The target is RelE, the toxin of a bacterial toxin–antitoxin addiction module. The site of interest lies mostly near its N-terminus, where a short strand runs beside a helical surface of hydrophobic and charged residues.

Target sequence: MIEYSDNFLKEAKKLSKKYKLLKTDLKQAVNEILDNQDLGVYLGCDLYKKRVKNSSIPTGKSGGFRIIIYKQVEEKIILISIYSKNDKESLTDEELSELVNLHFNK

Starting binder, a 123-residue nanobody: QLQLVESGGGLVQAGGSLRLSCTASGFTHLMGWFRQGPGKEREFVASIIVRFELTNYADSVKGRFTISRDNAKNTLYLQMNSLKSEDTAVYYCAASREGSGGRWDDPSVYDYWGKGTRVTVSS

This is the structural model for those sequences.
Amino acid sequence: MIEYSDNFLKEAKKLSKKYKLLKTDLKQAVNEILDNQDLGVYLGCDLYKKRVKNSSIPTGKSGGFRIIIYKQVEEKIILISIYSKNDKESLTDEELSELVNLHFNK
Amino acid sequence: QLQLVESGGGLVQAGGSLRLSCTASGFTHLMGWFRQGPGKEREFVASIIVRFELTNYADSVKGRFTISRDNAKNTLYLQMNSLKSEDTAVYYCAASREGSGGRWDDPSVYDYWGKGTRVTVSS
Repeated sequence: MIEYSDNFLKEAKKLSKKYKLLKTDLKQAVNEILDNQDLGVYLGCDLYKKRVKNSSIPTGKSGGFRIIIYKQVEEKIILISIYSKNDKESLTDEELSELVNLHFNK
Repeated sequence: QLQLVESGGGLVQAGGSLRLSCTASGFTHLMGWFRQGPGKEREFVASIIVRFELTNYADSVKGRFTISRDNAKNTLYLQMNSLKSEDTAVYYCAASREGSGGRWDDPSVYDYWGKGTRVTVSS
């Protein structure tokens, strides 16, 4: 079972205006999470960073999207944030903590 | 105010199929189907996040029910196959115009509800 934070959906909406194939790329990423339990790289504190192909540009996964995933053992998978690597290099520990708190404290 | 109108309910034999429709009078962000069986609390059936067509299903209906949407008609569908007696319920269409896609199985995040359409599955 996958949840989508309001922040994730707002960021996805903004990216979809610039990248017309985002819906396809996001569906693929969700299938990889559900079918293969592919959450990407563990960041600590129940957080993962998944690299996602940006089909709207030719550069492949290294120039694509990043999805931040929160998952506790035996709990729901929560998509917390999505960004393009062209806009951000990474998120700080403080930013990650705030995004998780924003979802649970609304 | 957004209005939701369901149709397509009826009597059907176990193992049969039925398609429910829900027409919305305006745009929606999150749409879903809930049901309430006799003497039971309202329960989640299926949802769709409209912009990305991301769908979720209750475990009891996975593989049998399919939620979909026709954007041109602003109409939500629930295709129900392999119906069972425990699927007998009033089915409600629900919608939210704001975020909250993360709690798509929680009725409290849906601000707009239809009147419901009755589905009876006979053995």

Numbering is sequential along each chain and follows no antibody scheme. Structures and outcomes alike were computed, and none was confirmed by experiment. Each step was made from the best design so far, the parent, and compared with it.

The first step paired F52L in the binder's CDR2 with G99H in CDR3, and it ranked lower than the start. One replacement removed an aromatic ring and the other gave a flexible glycine a side chain. Neither design could be placed reliably on RelE, so contacts offered no explanation.

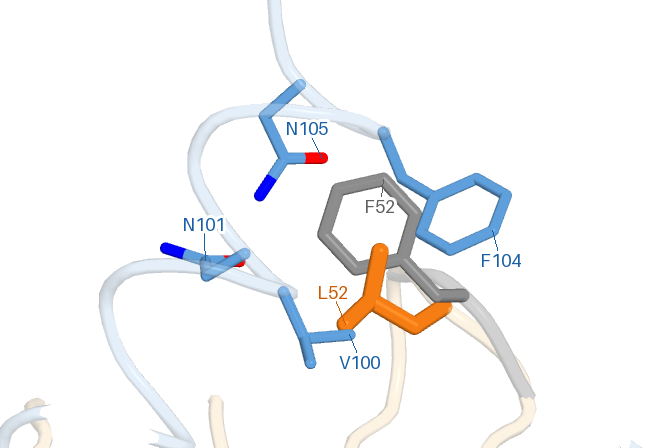
F52L near target V100, N101, F104 and N105, with the old binder laid onto the new pose, the old side chain gray, the new one orange and target residues blue. In every panel, a dashed line is a polar contact in that particular model; the discussion ignores those that don't recur across predictions.

With E53Y and L54W, computed binding went down. The two large aromatics in CDR2 left the nanobody still without a well-defined position.

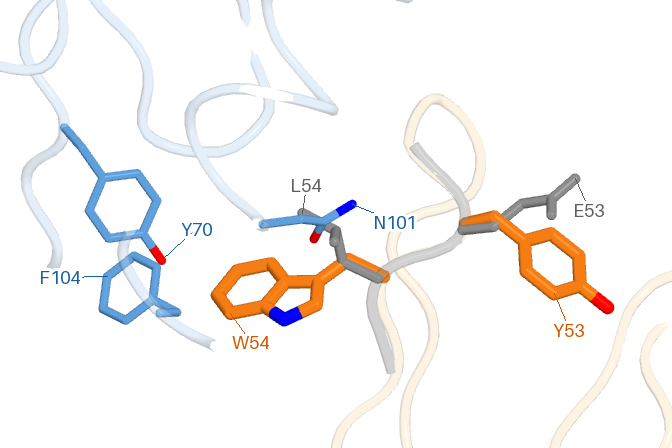
E53Y and L54W, overlaid on the parent, near target Y70, N101 and F104.

F52L together with S100G was predicted to be harmful. Glycine should have loosened CDR3, but the placement remained too uncertain to interpret.

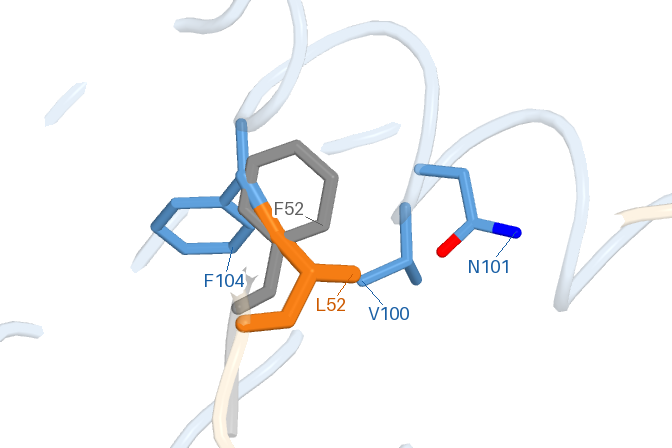
F52L in an overlay of the two binders, with target V100, N101 and F104.

Two CDR2 replacements, I49T and R51K, weakened the modelled interaction. Position 49 became smaller and more polar while 51 kept its positive charge, and again no credible docking emerged.

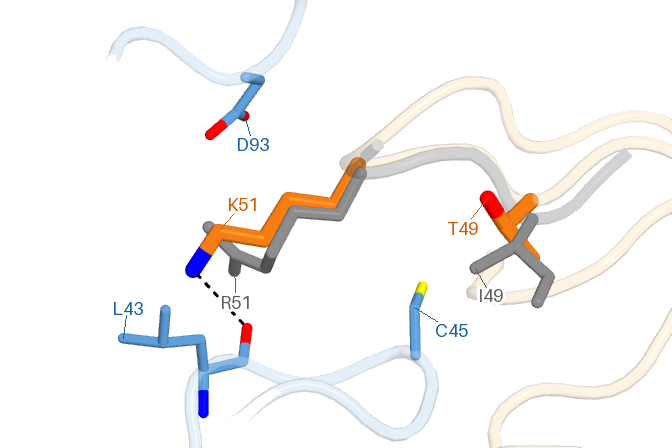
I49T and R51K, overlaid on the parent, near target L43, C45 and D93.

G102I, alone in CDR3, was predicted to boost binding greatly. The nanobody now had a defined pose, with I102 resting against target E3 in the N-terminal strand and target H103 in a helix near the C-terminus. A side chain here probably supplied packing surface that glycine lacked, and may have stiffened a glycine-rich loop. This design became the parent.

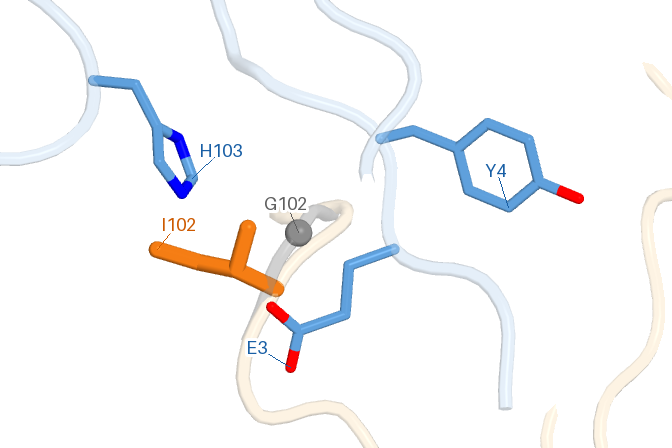
G102I with target E3, Y4 and H103.

Computed binding dropped sharply with F52P and D105Q. In the parent, binder F52 lay on a hydrophobic patch of target L9, A12 and L26, and binder D105 formed a salt bridge with target K76. The variant had no dependable pose. The missing ring, proline's backbone constraint or the missing charge could each have contributed.

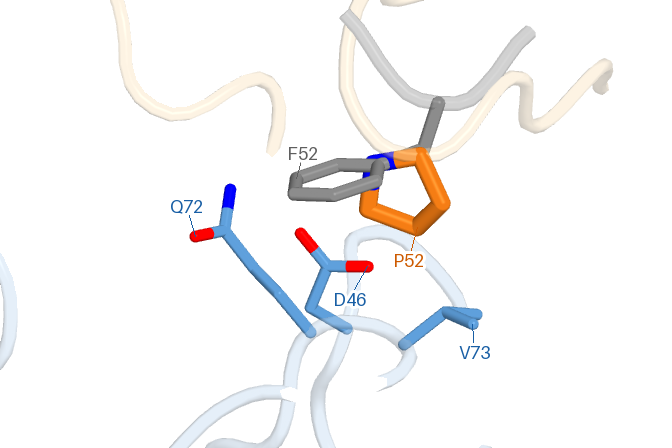
F52P, overlaid on the parent, near target D46, Q72 and V73.

The next step, E53D with I102Q, ranked higher. Binder E53 had formed salt bridges with target K23 and K27, and the shorter aspartate kept only the one to K23. Binder Q102 stayed against target H103 but no longer packed against E3, and the bridge from binder D105 to target K76 disappeared. These losses do not explain the gain, though glutamine may suit such polar surroundings better than isoleucine. Both replacements were carried forward.

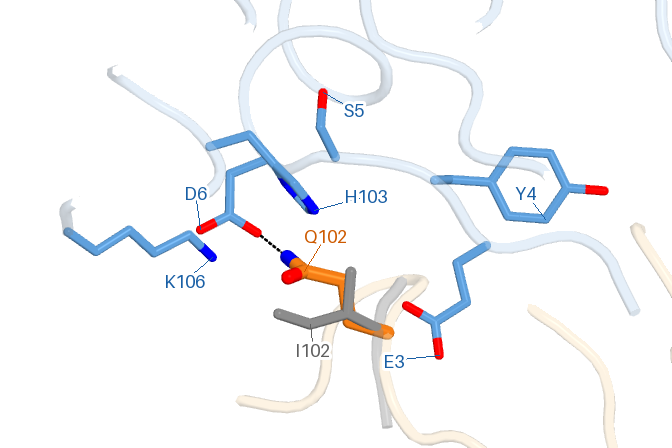
I102Q with target E3 through D6, H103 and K106.

F52M by itself was predicted to diminish binding severely. The ring had covered target L9, A12 and L26, and with methionine the placement became uncertain. In this parent, a flexible side chain apparently could not stand in for a broad, rigid one.

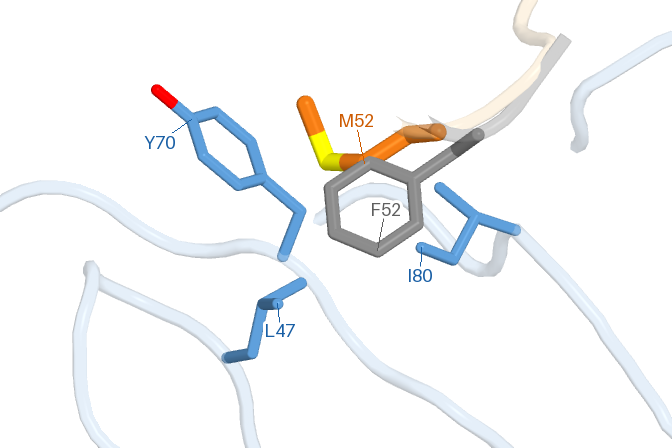
F52M, overlaid on the parent, near target L47, Y70 and I80.

Combining F52L with N56F made the modelled interaction much weaker. Binder F52 had occupied the hydrophobic patch, while N56 only grazed target I2, and the variant lost its defined pose. Leucine may have filled the patch poorly, or the new ring at 56 may have been too bulky.

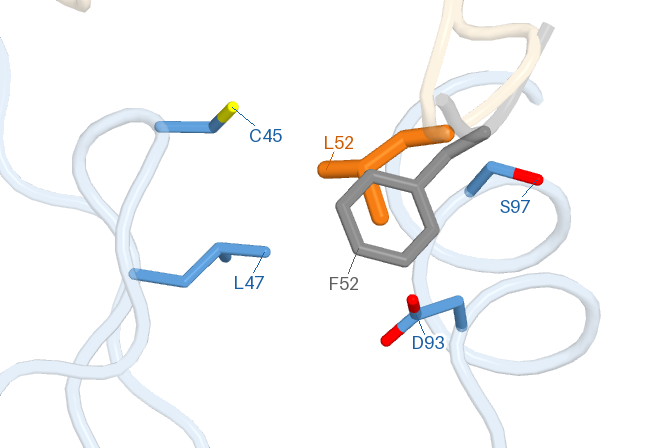
F52L, overlaid on the parent, near target C45, L47, D93 and S97.

When R51D accompanied F52M, computed binding went up. Binder R51 had pressed against target K13, putting positive charges side by side. D51 made a salt bridge with that lysine instead, and its backbone hydrogen-bonded to target K23. M52 lay against target A12, K13 and K23, shifted from the phenylalanine's place on L9, A12 and L26. Binder Q102 gained a hydrogen bond to the backbone of target Y4, while binder D53 lost its bridge to K23 and binder L54 its packing against K27.

Since F52M alone had been very harmful in the same parent, the charge reversal made the difference, plausibly by turning repulsion into attraction. R51D was not tried alone, so whether methionine contributed remained open. The pair was kept in the new parent.

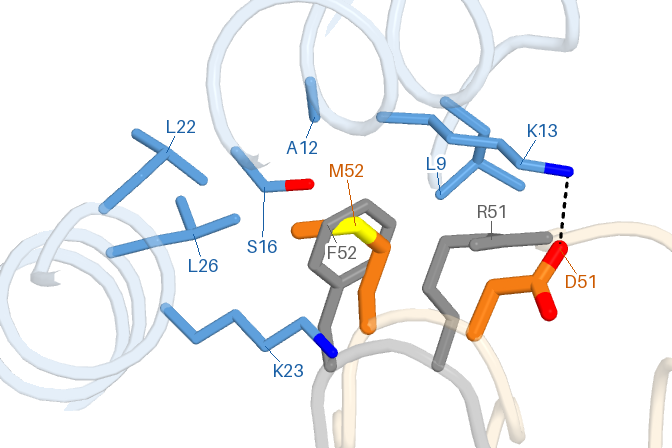
R51D and F52M with target L9, A12, K13, S16, L22, K23 and L26.

Q102G with R103S ranked far lower. Binder Q102 had packed against target E3 and H103 while bonding to the Y4 backbone, and the backbone of binder R103 had bonded to E3. Glycine and serine made only glancing contact. A new hydrogen bond from binder N56 to the target I2 backbone and the restored bridge from D105 to target K76 evidently did not compensate.

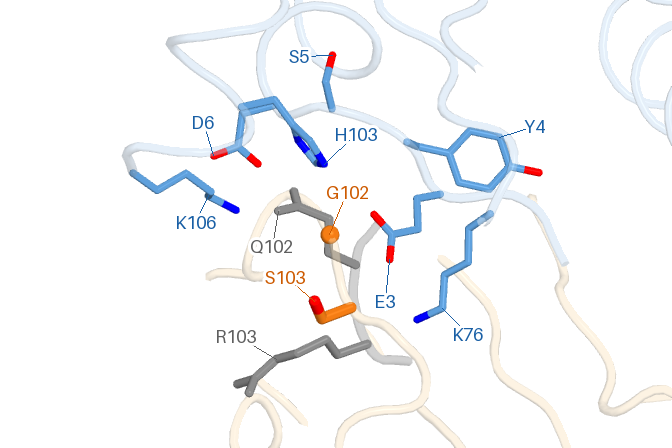
Q102G and R103S with target E3 through D6, K76, H103 and K106.

E98K and Q102G were together predicted to be very harmful. Binder position 98 had no persistent contact with either charge, and G102 merely brushed target E3 and Y4. Binder R103 lost its bond to target E3, M52 its packing against K13, and D105 its packing against M1, suggesting a loosening that spread across both loops.

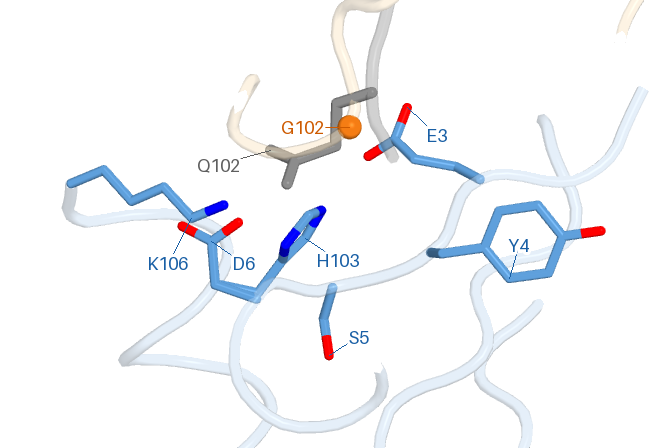
Q102G with target E3, Y4, S5, D6, H103 and K106.

The modelled interaction weakened greatly with D53N and G101I. Binder D53 had only skimmed target K27, whereas G101 made a backbone-to-backbone hydrogen bond with target Y4. The variant could not be placed with confidence. A branched side chain may have obstructed that close approach to the strand, though the lost negative charge could also have mattered.

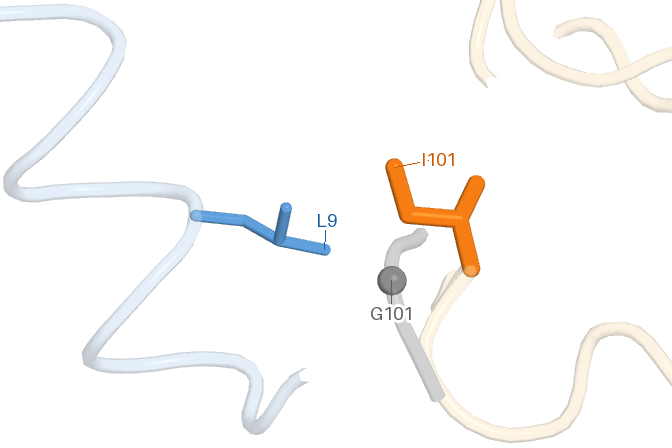
G101I, overlaid on the parent, near target L9.

Pairing Q102G with D106S sent computed binding far down. Neither residue at binder position 106 touched the target consistently. G102 bonded to the target Y4 backbone through its own backbone, but the glutamine's packing was gone, as were the contacts of binder R103 with E3 and D105 with M1. Gains between binder N56, W104 and D105 and target I2, E3 and K76, respectively, did not make up the difference.

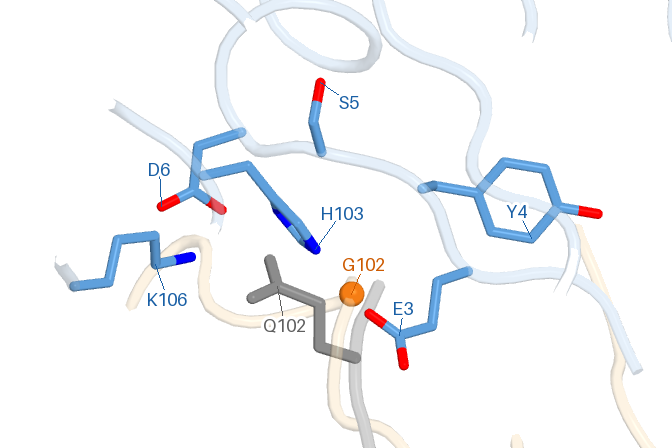
Q102G beside target E3 through D6, H103 and K106.

H29E in CDR1, combined with Q102G, was predicted to diminish binding markedly. H29 had no lasting contact, and E29 only just reached target K13. G102 made faint contacts in place of the glutamine's firm ones, and the backbone bonds from binder G101 and R103 to the target strand were lost. Binder M52 also stopped packing against K13, although D105 regained target K76.

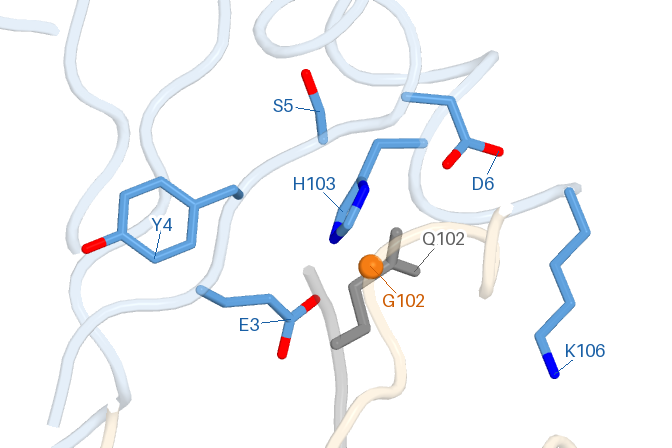
Q102G and the target residues E3 through D6, H103 and K106.

The design carrying Q102G and V109D ranked much lower. Binder position 109 had no stable contact before or after, and G102 scarcely met target E3 and Y4. The flanking backbone bonds and the packing of M52 against target K13 were again lost as the K76 bridge returned. Q102G was never tested alone, but large losses beside so many different partners pointed to it as the likely common cause.

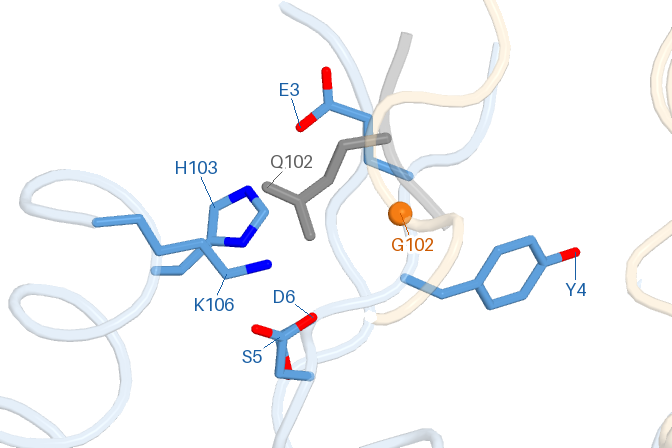
Q102G shown with target E3 through D6, H103 and K106.

With L54F and Q102N, computed binding fell steeply. Binder L54 had nestled against target Y4 and L26, and Q102 had engaged E3, Y4 and H103. The variant had no reliable pose. Asparagine keeps the amide but may have been too short, or phenylalanine may have crowded the leucine's space.

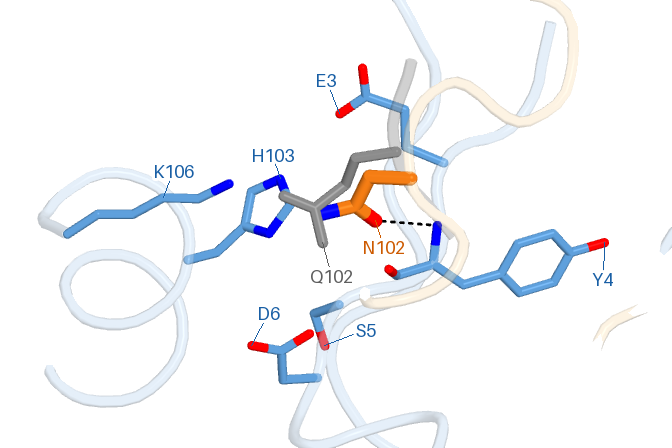
Q102N with target E3 through D6, H103 and K106.

The best design was therefore the one from the tenth step, carrying R51D, F52M, E53D and G102Q relative to the start. It ranked far higher than the starting nanobody, and its interface was predicted with moderate confidence.

Final sequence: QLQLVESGGGLVQAGGSLRLSCTASGFTHLMGWFRQGPGKEREFVASIIVDMDLTNYADSVKGRFTISRDNAKNTLYLQMNSLKSEDTAVYYCAASREGSGQRWDDPSVYDYWGKGTRVTVSS

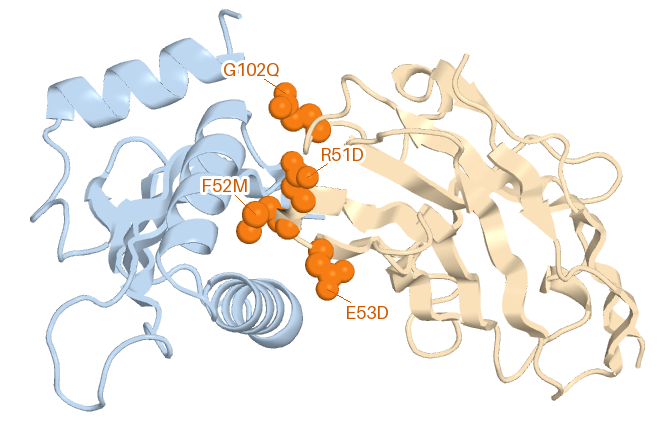
The whole final complex, with the target pale blue, the binder pale orange and the side chains that differ from the start as orange spheres.

Against RelE, the predictions favored a binder that lays CDR3 along the N-terminal strand and CDR2 against the neighboring helices. In CDR3, binder G101, Q102 and R103 hydrogen-bonded to target Y4 and E3, W104 packed against M1 and I2 and bonded to the I2 backbone, and D105 rested on M1. Position 102 did best with a side chain long enough to reach target E3 and H103. Isoleucine served, and the best design had glutamine, which can also hydrogen-bond.

In CDR2, they favored an acidic residue at binder position 51, facing target K13, and a hydrophobic one at 52 against A12, with methionine succeeding only alongside D51. The aliphatic binder residues I49 and L54 covered target Y4, L9 and L26, while D53 ended up peripheral.

The predictions argued against a positive charge facing target K13 and against glycine at binder position 102. Less certainly, since each appeared in just one pair, they disfavored asparagine at 102 and added bulk at 101, 54 or 56. A salt bridge to target K76 never made up for a loosened hold on the strand.